The target is a bacterial cytoplasmic protein, or possibly one domain of it: MTTLDELFFRLSRSRFRQRFHLGAKERDYCFSKGKTLIASHATDFIAQRLAPAEPANDGKQTPMRGHPVFIAQHATATCCRGCLEKWHHIGQHRLLSDDEQRYIVEVILRWLENDLLKSP

The starting binder is a nanobody (VHH): QVQLVESGGGVVQPGRSLRLSCAASGFTNGLILAGWYRQAPGKQRELVASITILLGRTNYADSVKGRFTISRDNSKNTMYLQMNSLKPEDTAVYYCAKMAAGNGKYKMYWGQGTQVTVSS

Predicted structure:
């Protein structure tokens, strides 16, 4: 079992994280924009909103709706620095490394694909 | 409308290779998954290989792992199945298929099939 497989198994056991899913609008957005743009948005959101050592609006960095990536962040516990520490063992109070940011984007994209594969 | 056209089938000796192609047209948005299925005489149609549209994650039937490779052209209009080390049990009609959103549901779209025969 890979590290991502273990993470997604743990997420499957969380009632709170399992409540998040893409609605029709978010699904259409993913289909129309495609992988490259969605990955670019995720990268930018993580770099701007989550990566700083002391993110603005601590605990509220990620909107609850408005973009498929935001929904994925809540579903995967990549929505705030506290969640990153608890679920991903990524420490707080320092800038996220480039490797950590790429990991977070990979987690987000994998969740998005998994949710898109489910029947609407 | 949506069209899927397979090509590249034929008769080959065991141990040889074939490359199947699937040309697709008429899809606008909503593609989720693409793949190859096969149906031998008297048997049910079975999944051979699939590839997800968003992340390009591949999946293979156990009977073809290590021998068959699914891939896509960068243009995204053509999908391939490279079949190496062919065996008599690979004899079947091979269908390309795509899953896409349509009329509020996900639907499978099928090509006409191309015959692959592996015999001495």
């Amino acid at each position: 079992m890979t590290t991502l497989d273990e993470l997604f198994f743990r997420l499957s056991r969380s009632r709170f994280r399992q409540r998040f899913h893409l609605g029709a609008k978010e699904r259409d957005y993913c289909f129309s924009k495609g992988k490259t743009l969605i990955a670019s948005h995720a990268t930018d959101f993580i770099a701007q909103r989550l990566a700083p050592a002391e993110p603005a609006n601590d605990g509220k960095q990620t909107p609850m709706r408005g973009h498929p990536v935001f929904i994925a962040q809540h579903a995967t516990a990549t929505c705030c620095r506290g969640c990153l520490e608890k679920w991903h063992h990524i420490g707080q109070h320092r800038l996220l490394s480039d490797d950590e940011q790429r990991y977070i984007v990979e987690v987000i994209l994998r969740w998005l694909e998994n949710d898109l594969l489910k029947s609407p | 409308q949506v069209q899927l056209v397979e090509s590249g089938g034929g008769v080959v000796q065991p141990g040889r290779s074939l490359r199947l192609s699937c040309a697709a047209s008429g899809f606008t948005n909503g593609l989720i998954l693409a793949g190859w299925y096969r149906q031998a005489p008297g048997k049910q149609r079975e999944l051979v290989a699939s590839i997800t549209i968003l992340l390009g994650r591949t999946n293979y039937a156990d009977s073809v792992k290590g021998r068959f490779t699914i891939s896509r052209d960068n243009s995204k209009n053509t999908m391939y199945l490279q079949m190496n080390s062919l065996k008599p049990e690979d004899t079947a009609v091979y269908y390309c298929a795509k899953m896409a959103a349509g009329n509020g549901k996900y639907k499978m779209y099928w090509g006409q099939g191309t015959q692959v025969t592996v015999s001495s």

Numbering runs sequentially along each chain and follows no antibody scheme. All structures and binding outcomes here are computational estimates, and none has been measured.

The site is mostly helical and joins two stretches of the target, Arg27 to Lys35 and Leu109 to Pro120. In the starting design, CDR1 rests against the hydrophobic target residues Phe31 and Leu117. CDR2 gathers around target Glu113, while CDR3 reaches target Arg27, Phe31 and the C-terminal tail. Each mutant is built on the best design so far, and every mutation is in the binder.

## Mutant 1: Asn29→Phe and Leu54→Tyr

Binder Asn29 only grazes target Phe31 and Ser32, while binder Leu54 lies against target Lys35 and Glu113. With both made aromatic, predicted binding is improved, and the pair is carried forward.

Tyr54 keeps the leucine's contacts and adds target Leu116. It also hydrogen-bonds to the backbone of target Cys30 and, through its own backbone, to target Glu113. Phe29 finds no steady partner, so the ring at 54 is the likelier source of the gain, although the two mutations are not tested separately.

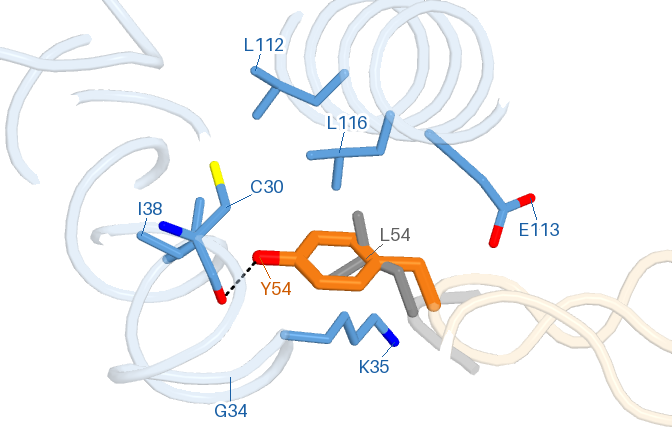
Leu54→Tyr, with the old side chain in gray, the new one in orange, and target residues including Cys30, Lys35, Glu113 and Leu116 in blue. Each close-up shows one of several predicted models, with close polar atoms joined by dashes; the text follows the consensus of the predictions, so the two can differ.

## Mutant 2: Leu31→Trp and Ile32→Phe

In CDR1, Leu31 has no lasting contact with the target, whereas Ile32 sits against target Phe31 and Leu117. Enlarging both sharply reduces predicted binding, and neither mutation is kept. The mutant has no reliable bound arrangement to inspect. Crowding of the hydrophobic patch is plausible, but either ring could be responsible.

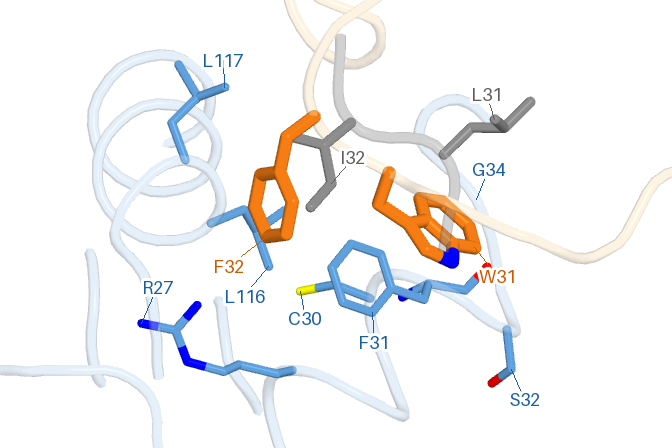
Leu31→Trp and Ile32→Phe, overlaid on the earlier pose near target Phe31, Leu116 and Leu117.

## Mutant 3: Thr52→Tyr

Thr52 in CDR2 both touches target Glu113 and hydrogen-bonds to it. Predicted binding is greatly reduced with tyrosine, so threonine stays. The binder can no longer be placed with confidence. Tyrosine still offers a hydroxyl, but carries it at the end of a long ring that probably does not fit so close to the helix.

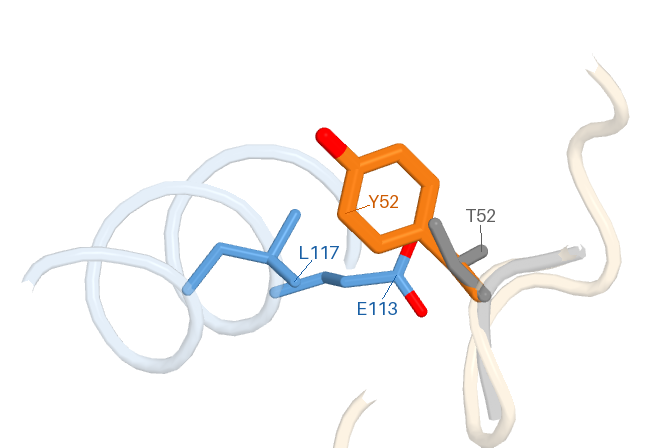
Thr52→Tyr, overlaid on the earlier pose beside target Glu113 and Leu117.

## Mutant 4: Thr58→Ile

Thr58, also in CDR2, makes no consistent contact with the target. Isoleucine leaves predicted binding essentially unchanged and is not adopted. The new side chain does not engage the target either, which likely explains the indifference. Binder Phe29 now meets target Phe31, without evident benefit.

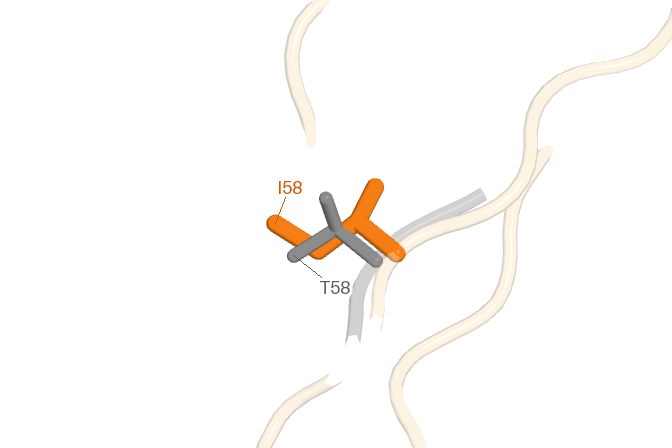
Thr58→Ile, with no target residue near enough to be drawn.

## Mutant 5: Arg57→Lys and Tyr106→Phe

Binder Arg57 forms a salt bridge with target Glu113 and a hydrogen bond with Asn114, close to the like charge of target Arg110. Binder Tyr106 hydrogen-bonds to target Arg27 and the Leu116 backbone, and leans on target Ser119 and Pro120. These conservative swaps reduce predicted binding by a wide margin and are dropped.

No dependable complex emerges. Lysine keeps the charge but lacks arginine's broad hydrogen-bonding group, and phenylalanine lacks tyrosine's hydroxyl. Either loss could account for the result.

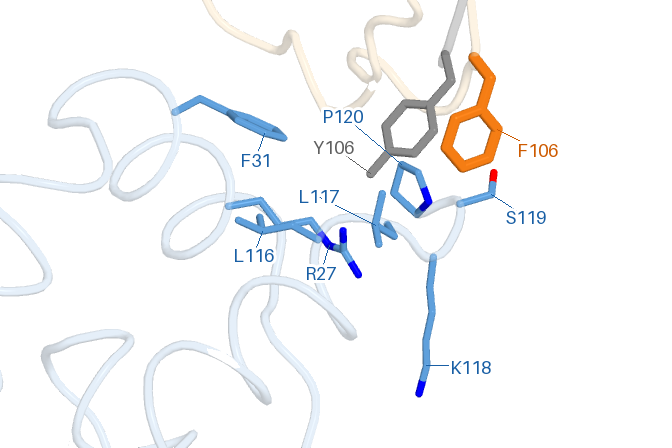
Tyr106→Phe, overlaid on the earlier pose near target Arg27, Leu116, Ser119 and Pro120.

## Mutant 6: Thr52→Asn

A compact polar residue now replaces binder Thr52, the hydrogen-bond partner of target Glu113. The result is a large reduction in predicted binding, and threonine is retained. The mutant's placement is uncertain. Since asparagine can also form hydrogen bonds, the position seems to depend on threonine's particular shape and reach.

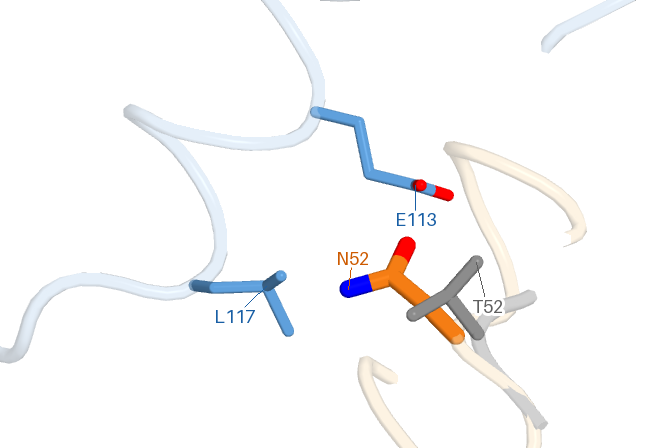
Thr52→Asn, overlaid on the earlier pose with target Glu113 and Leu117.

## Mutant 7: Gly30→Lys

Gly30 in CDR1 makes only glancing contact with target Phe31. With lysine there, predicted binding is strongly reduced, and the mutation is set aside. No convincing pose remains, and so light an original contact does not explain the loss. The loop may need glycine's backbone freedom, or there may be no room for a long side chain.

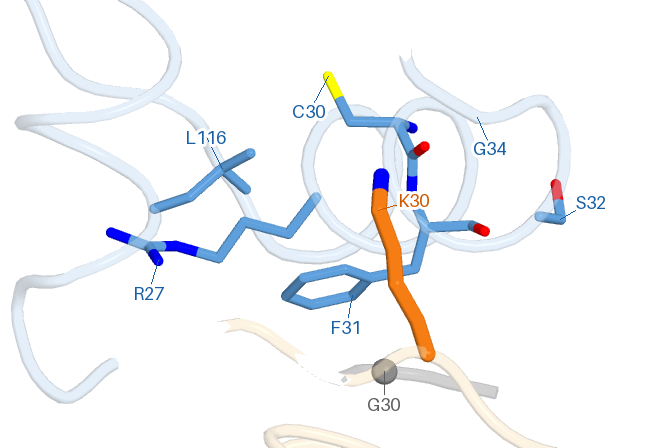
Gly30→Lys, overlaid on the earlier pose near target Arg27, Cys30, Phe31 and Ser32.

## Mutant 8: Tyr54→Lys

Binder Tyr54 nestles among target Lys35, Glu113 and Leu116, with hydrogen bonds to the Cys30 backbone and Glu113. Lysine reduces predicted binding steeply, so tyrosine remains. The new contacts cannot be assigned reliably. The likely costs are losing the ring's packing surface and placing a positive charge beside target Lys35, which the nearby Glu113 apparently does not offset.

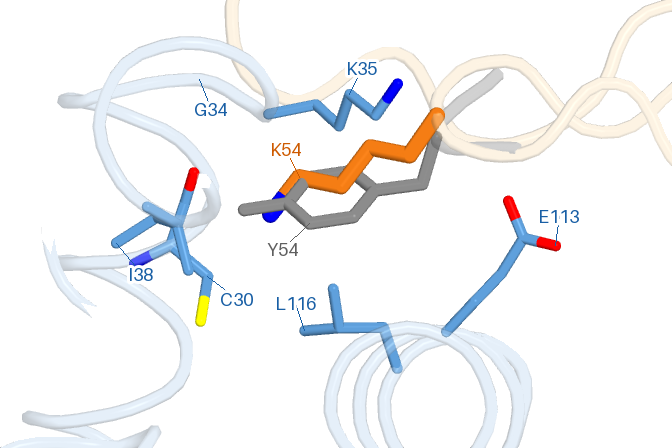
Tyr54→Lys, overlaid on the earlier pose among target Cys30, Lys35, Glu113 and Leu116.

## Mutant 9: Tyr54→Gln and Leu55→His

Binder Tyr54 spans both stretches of the site. Its neighbor Leu55 lies along target Leu109, Arg110 and Glu113, with a backbone hydrogen bond to the last. Predicted binding is much reduced when both are replaced, and the pair is discarded. The complex is poorly defined, perhaps because more polar side chains are ill suited to covering the nonpolar parts of these helices.

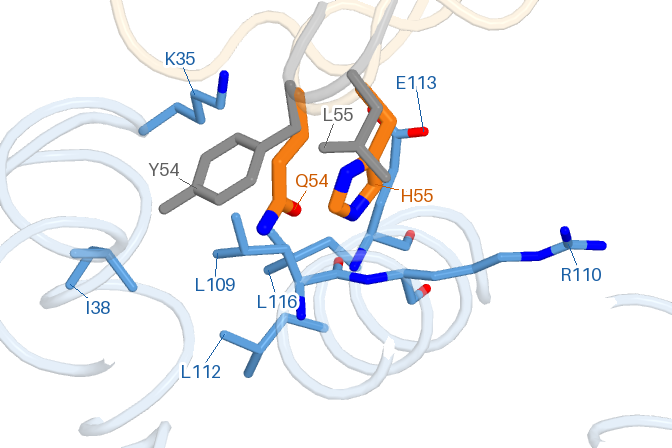
Tyr54→Gln and Leu55→His, overlaid on the earlier pose near target Lys35, Leu109, Arg110 and Glu113.

## Mutant 10: Arg57→Asn and Gly104→Arg

Binder Arg57 bonds to target Glu113 and Asn114, while Gly104 in CDR3 just brushes target Pro120. Together the mutations leave predicted binding far lower, and neither goes forward. There is no trustworthy pose. Asparagine cannot preserve the salt bridge, but a bulky residue in place of glycine could equally disturb CDR3.

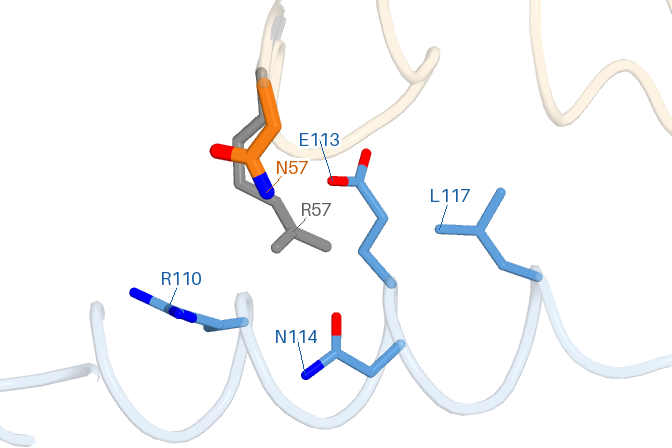
Arg57→Asn, overlaid on the earlier pose beside target Arg110, Glu113 and Asn114.

## Mutant 11: Phe29→Glu and Leu55→Val

In the best design so far, Phe29 has no steady partner, and Leu55 covers target Leu109, Arg110 and Glu113. This mutant shows heavily reduced predicted binding and is not kept. Its position on the target is unresolved. Valine may be too short to replace leucine's packing, though the new charge in CDR1 may also contribute.

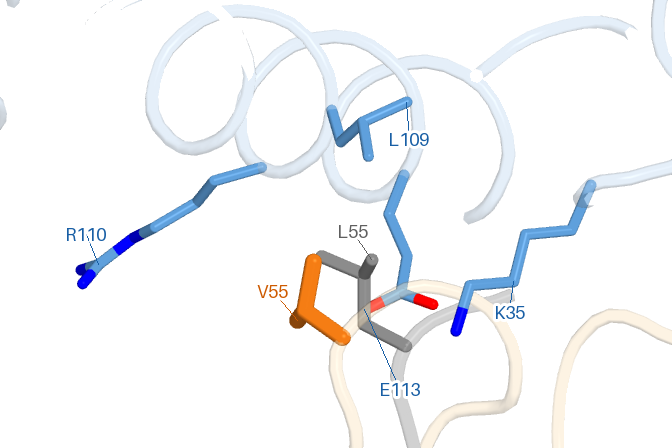
Leu55→Val with target Lys35, Leu109, Arg110 and Glu113.

## Mutant 12: Tyr54→Pro and Tyr106→Arg

Both binder tyrosines hydrogen-bond to the target's backbone, Tyr54 at Cys30 and Tyr106 at Leu116, and Tyr106 also bonds to target Arg27. Replacing them severely reduces predicted binding, so both stay. No clear binding mode is found. Proline removes a ring and a backbone hydrogen-bond donor, while arginine would bring like charge toward target Arg27, and either could be damaging.

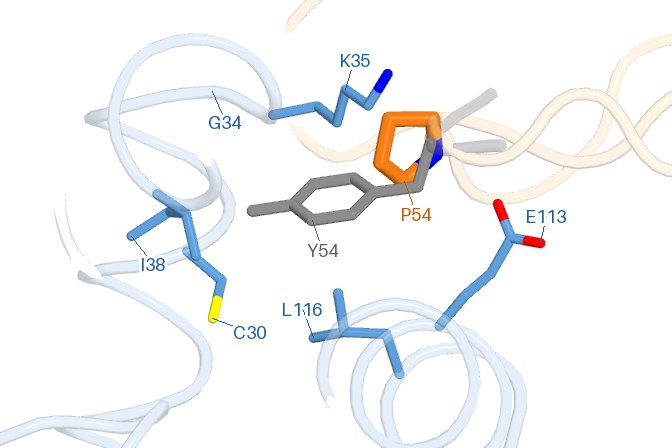
Tyr54→Pro, overlaid on the earlier pose near target Cys30, Lys35, Glu113 and Leu116.

## Mutant 13: Tyr54→Ile and Ala101→Ile

Binder Tyr54 contacts target Cys30, Lys35, Glu113 and Leu116, and Ala101 in CDR3 touches target Phe31. With isoleucine at both positions, predicted binding is greatly reduced, and the mutant is dropped. The modelled interface is too uncertain to read. Hydrophobicity alone seems insufficient, and a side chain that branches next to the backbone may fit poorly at one or both positions.

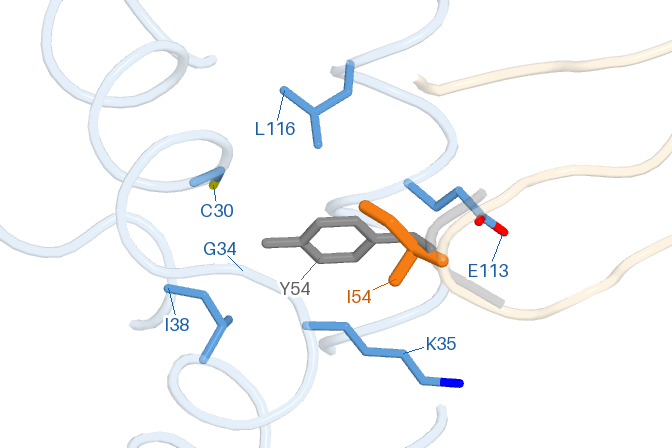
Tyr54→Ile among target Cys30, Lys35, Ile38, Glu113 and Leu116.

## Mutant 14: Ile32→Phe and Tyr54→Gln

Binder Ile32 rests on target Phe31 and Leu117, while binder Tyr54 lies between target Lys35, Glu113 and Leu116. A large reduction in predicted binding follows, leaving the best design so far as it is. No credible pose results. Each mutation has appeared in another unfavorable pair, which casts suspicion on both without isolating either.

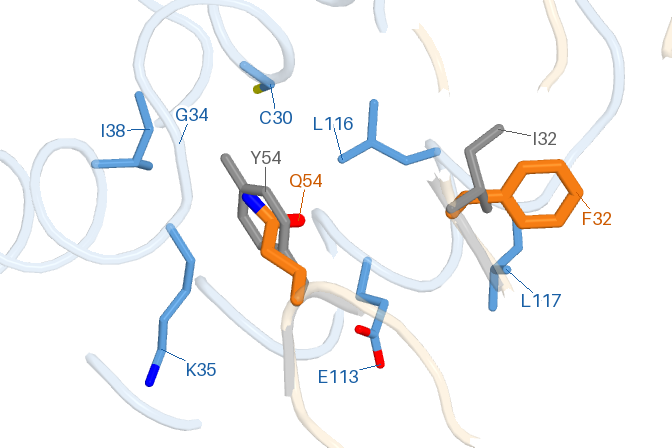
Ile32→Phe and Tyr54→Gln, overlaid on the earlier pose near target Lys35, Glu113, Leu116 and Leu117.

## Mutant 15: Ala101→Tyr

Binder Ala101 offers only a methyl group to target Phe31. Tyrosine improves predicted binding, and this mutant becomes the best design so far.

The ring keeps the contact with target Phe31 and extends to target Arg27. As the only mutation, it can take the credit. The likely reason is a broader packing surface, since an aromatic face suits both another ring and the flat end of an arginine.

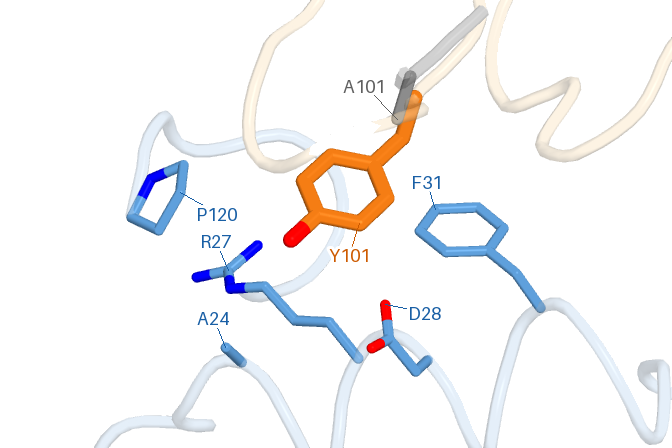
Ala101→Tyr with target Ala24, Arg27, Asp28, Phe31 and Pro120.

## Mutant 16: Leu31→Phe and Thr52→Val

Binder Leu31 now lightly touches the target's Phe31, and binder Thr52 still hydrogen-bonds to target Glu113. Predicted binding is sharply reduced by the pair, which is left behind. The binder cannot be positioned reliably. Valine resembles threonine in shape but has no hydroxyl, so the missing hydrogen bond is a reasonable suspect, as is the added bulk in CDR1.

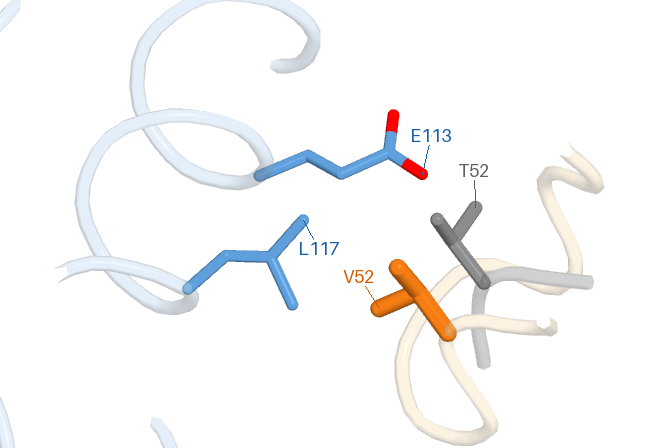
Thr52→Val beside target Glu113 and Leu117.

## Mutant 17: Tyr54→Phe and Tyr106→Asn

Binder Tyr54 hydrogen-bonds to the backbone of target Cys30 and contacts target Gly34, Lys35, Glu113 and Leu116. Binder Tyr106 bonds to target Arg27 and the Leu116 backbone, and rests against target Pro120. Predicted binding is improved, and both mutations are carried forward.

Phe54 gives up the hydrogen bonds to target Cys30 and Glu113 and the Gly34 contact, but reaches the hydrophobic target residues Ile38 and Leu109. Asn106 keeps the tyrosine's hydrogen bonds and adds others to the backbone of target Leu117 and Lys118. Nearby, binder Leu55 trades target Arg110 for Lys35, and binder Arg57 settles against target Arg110.

The gain could come from better burial at 54, a closer polar fit to the tail at 106, or both. In this combination, at least, the hydroxyl at 54 and the ring at 106 are dispensable.

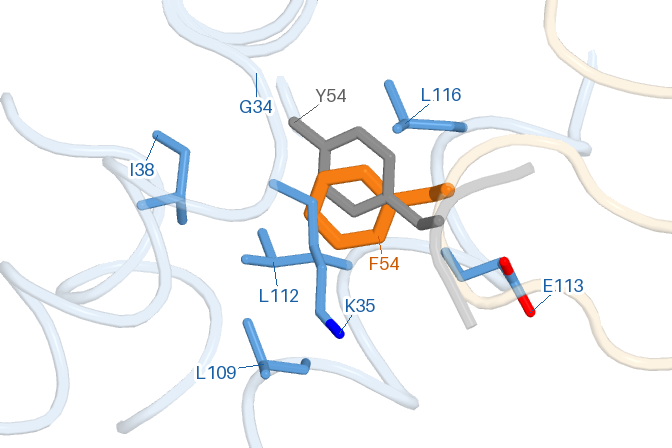
Tyr54→Phe among target Lys35, Ile38, Leu109, Glu113 and Leu116.

## Mutant 18: Phe29→Asn and Leu55→Phe

Binder Phe29 by now lies against target Phe31 and Ser32, and binder Leu55 against target Lys35, Leu109 and Glu113. Restoring asparagine at 29 while enlarging 55 greatly reduces predicted binding, and neither mutation is kept.

Asn29 has no steady contact. Phe55 retains the leucine's partners and its backbone hydrogen bond to target Glu113, but binder Phe54 loses target Leu109 and picks up Cys30, Phe31 and Gly34. The cost may lie in the lost CDR1 packing or in the new ring displacing its neighbor.

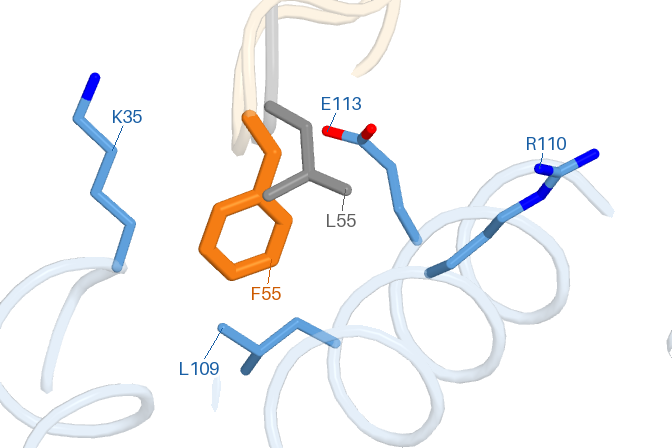
Leu55→Phe with target Lys35, Leu109, Arg110 and Glu113.

## The resulting design and what the target favors

The best design overall is mutant 17: QVQLVESGGGVVQPGRSLRLSCAASGFTFGLILAGWYRQAPGKQRELVASITIFLGRTNYADSVKGRFTISRDNSKNTMYLQMNSLKPEDTAVYYCAKMAYGNGKNKMYWGQGTQVTVSS

It carries Asn29→Phe, Leu54→Phe, Ala101→Tyr and Tyr106→Asn. Its predicted binding is greatly improved over the start, and its interface is modelled with confidence.

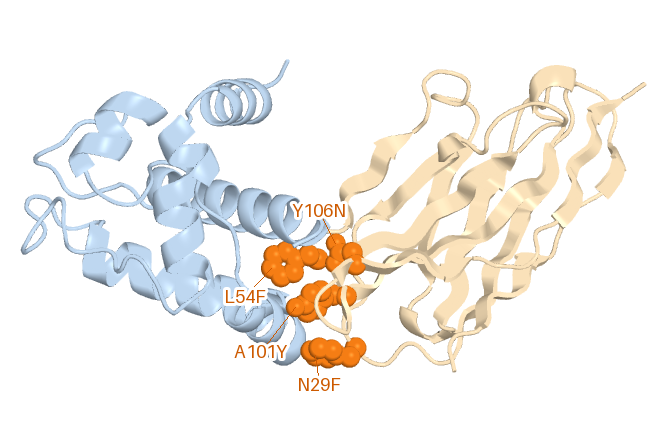
The final complex, with the target in pale blue, the binder in pale orange, and side chains that differ from the start as orange spheres.

The predictions favor a CDR2 that surrounds target Glu113, with a small hydroxyl-bearing Thr52, a salt bridge from Arg57 and aliphatic packing from Leu55. The evidence is firmest for Thr52, because positions 55 and 57 change only alongside other mutations. At binder position 54 they favor an aromatic ring, which as phenylalanine sits among target Lys35, Ile38, Leu109 and Leu116.

Around target Phe31 and Leu117, the preferred cover is hydrophobic, supplied by binder Phe29, Ile32, Leu33 and Tyr101. Of these, only Tyr101 shows a predicted gain in isolation. Binder position 106 appears to need a neutral side chain that can hydrogen-bond to target Arg27 and the backbone leading into the tail, as asparagine does.

The predictions argue directly against tyrosine or asparagine at binder position 52 and lysine at 30 or 54. More tentatively, the paired mutations suggest avoiding extra bulk at 31, 32 and 55, glutamine, proline or isoleucine at 54, replacement of Arg57, and phenylalanine or arginine at 106.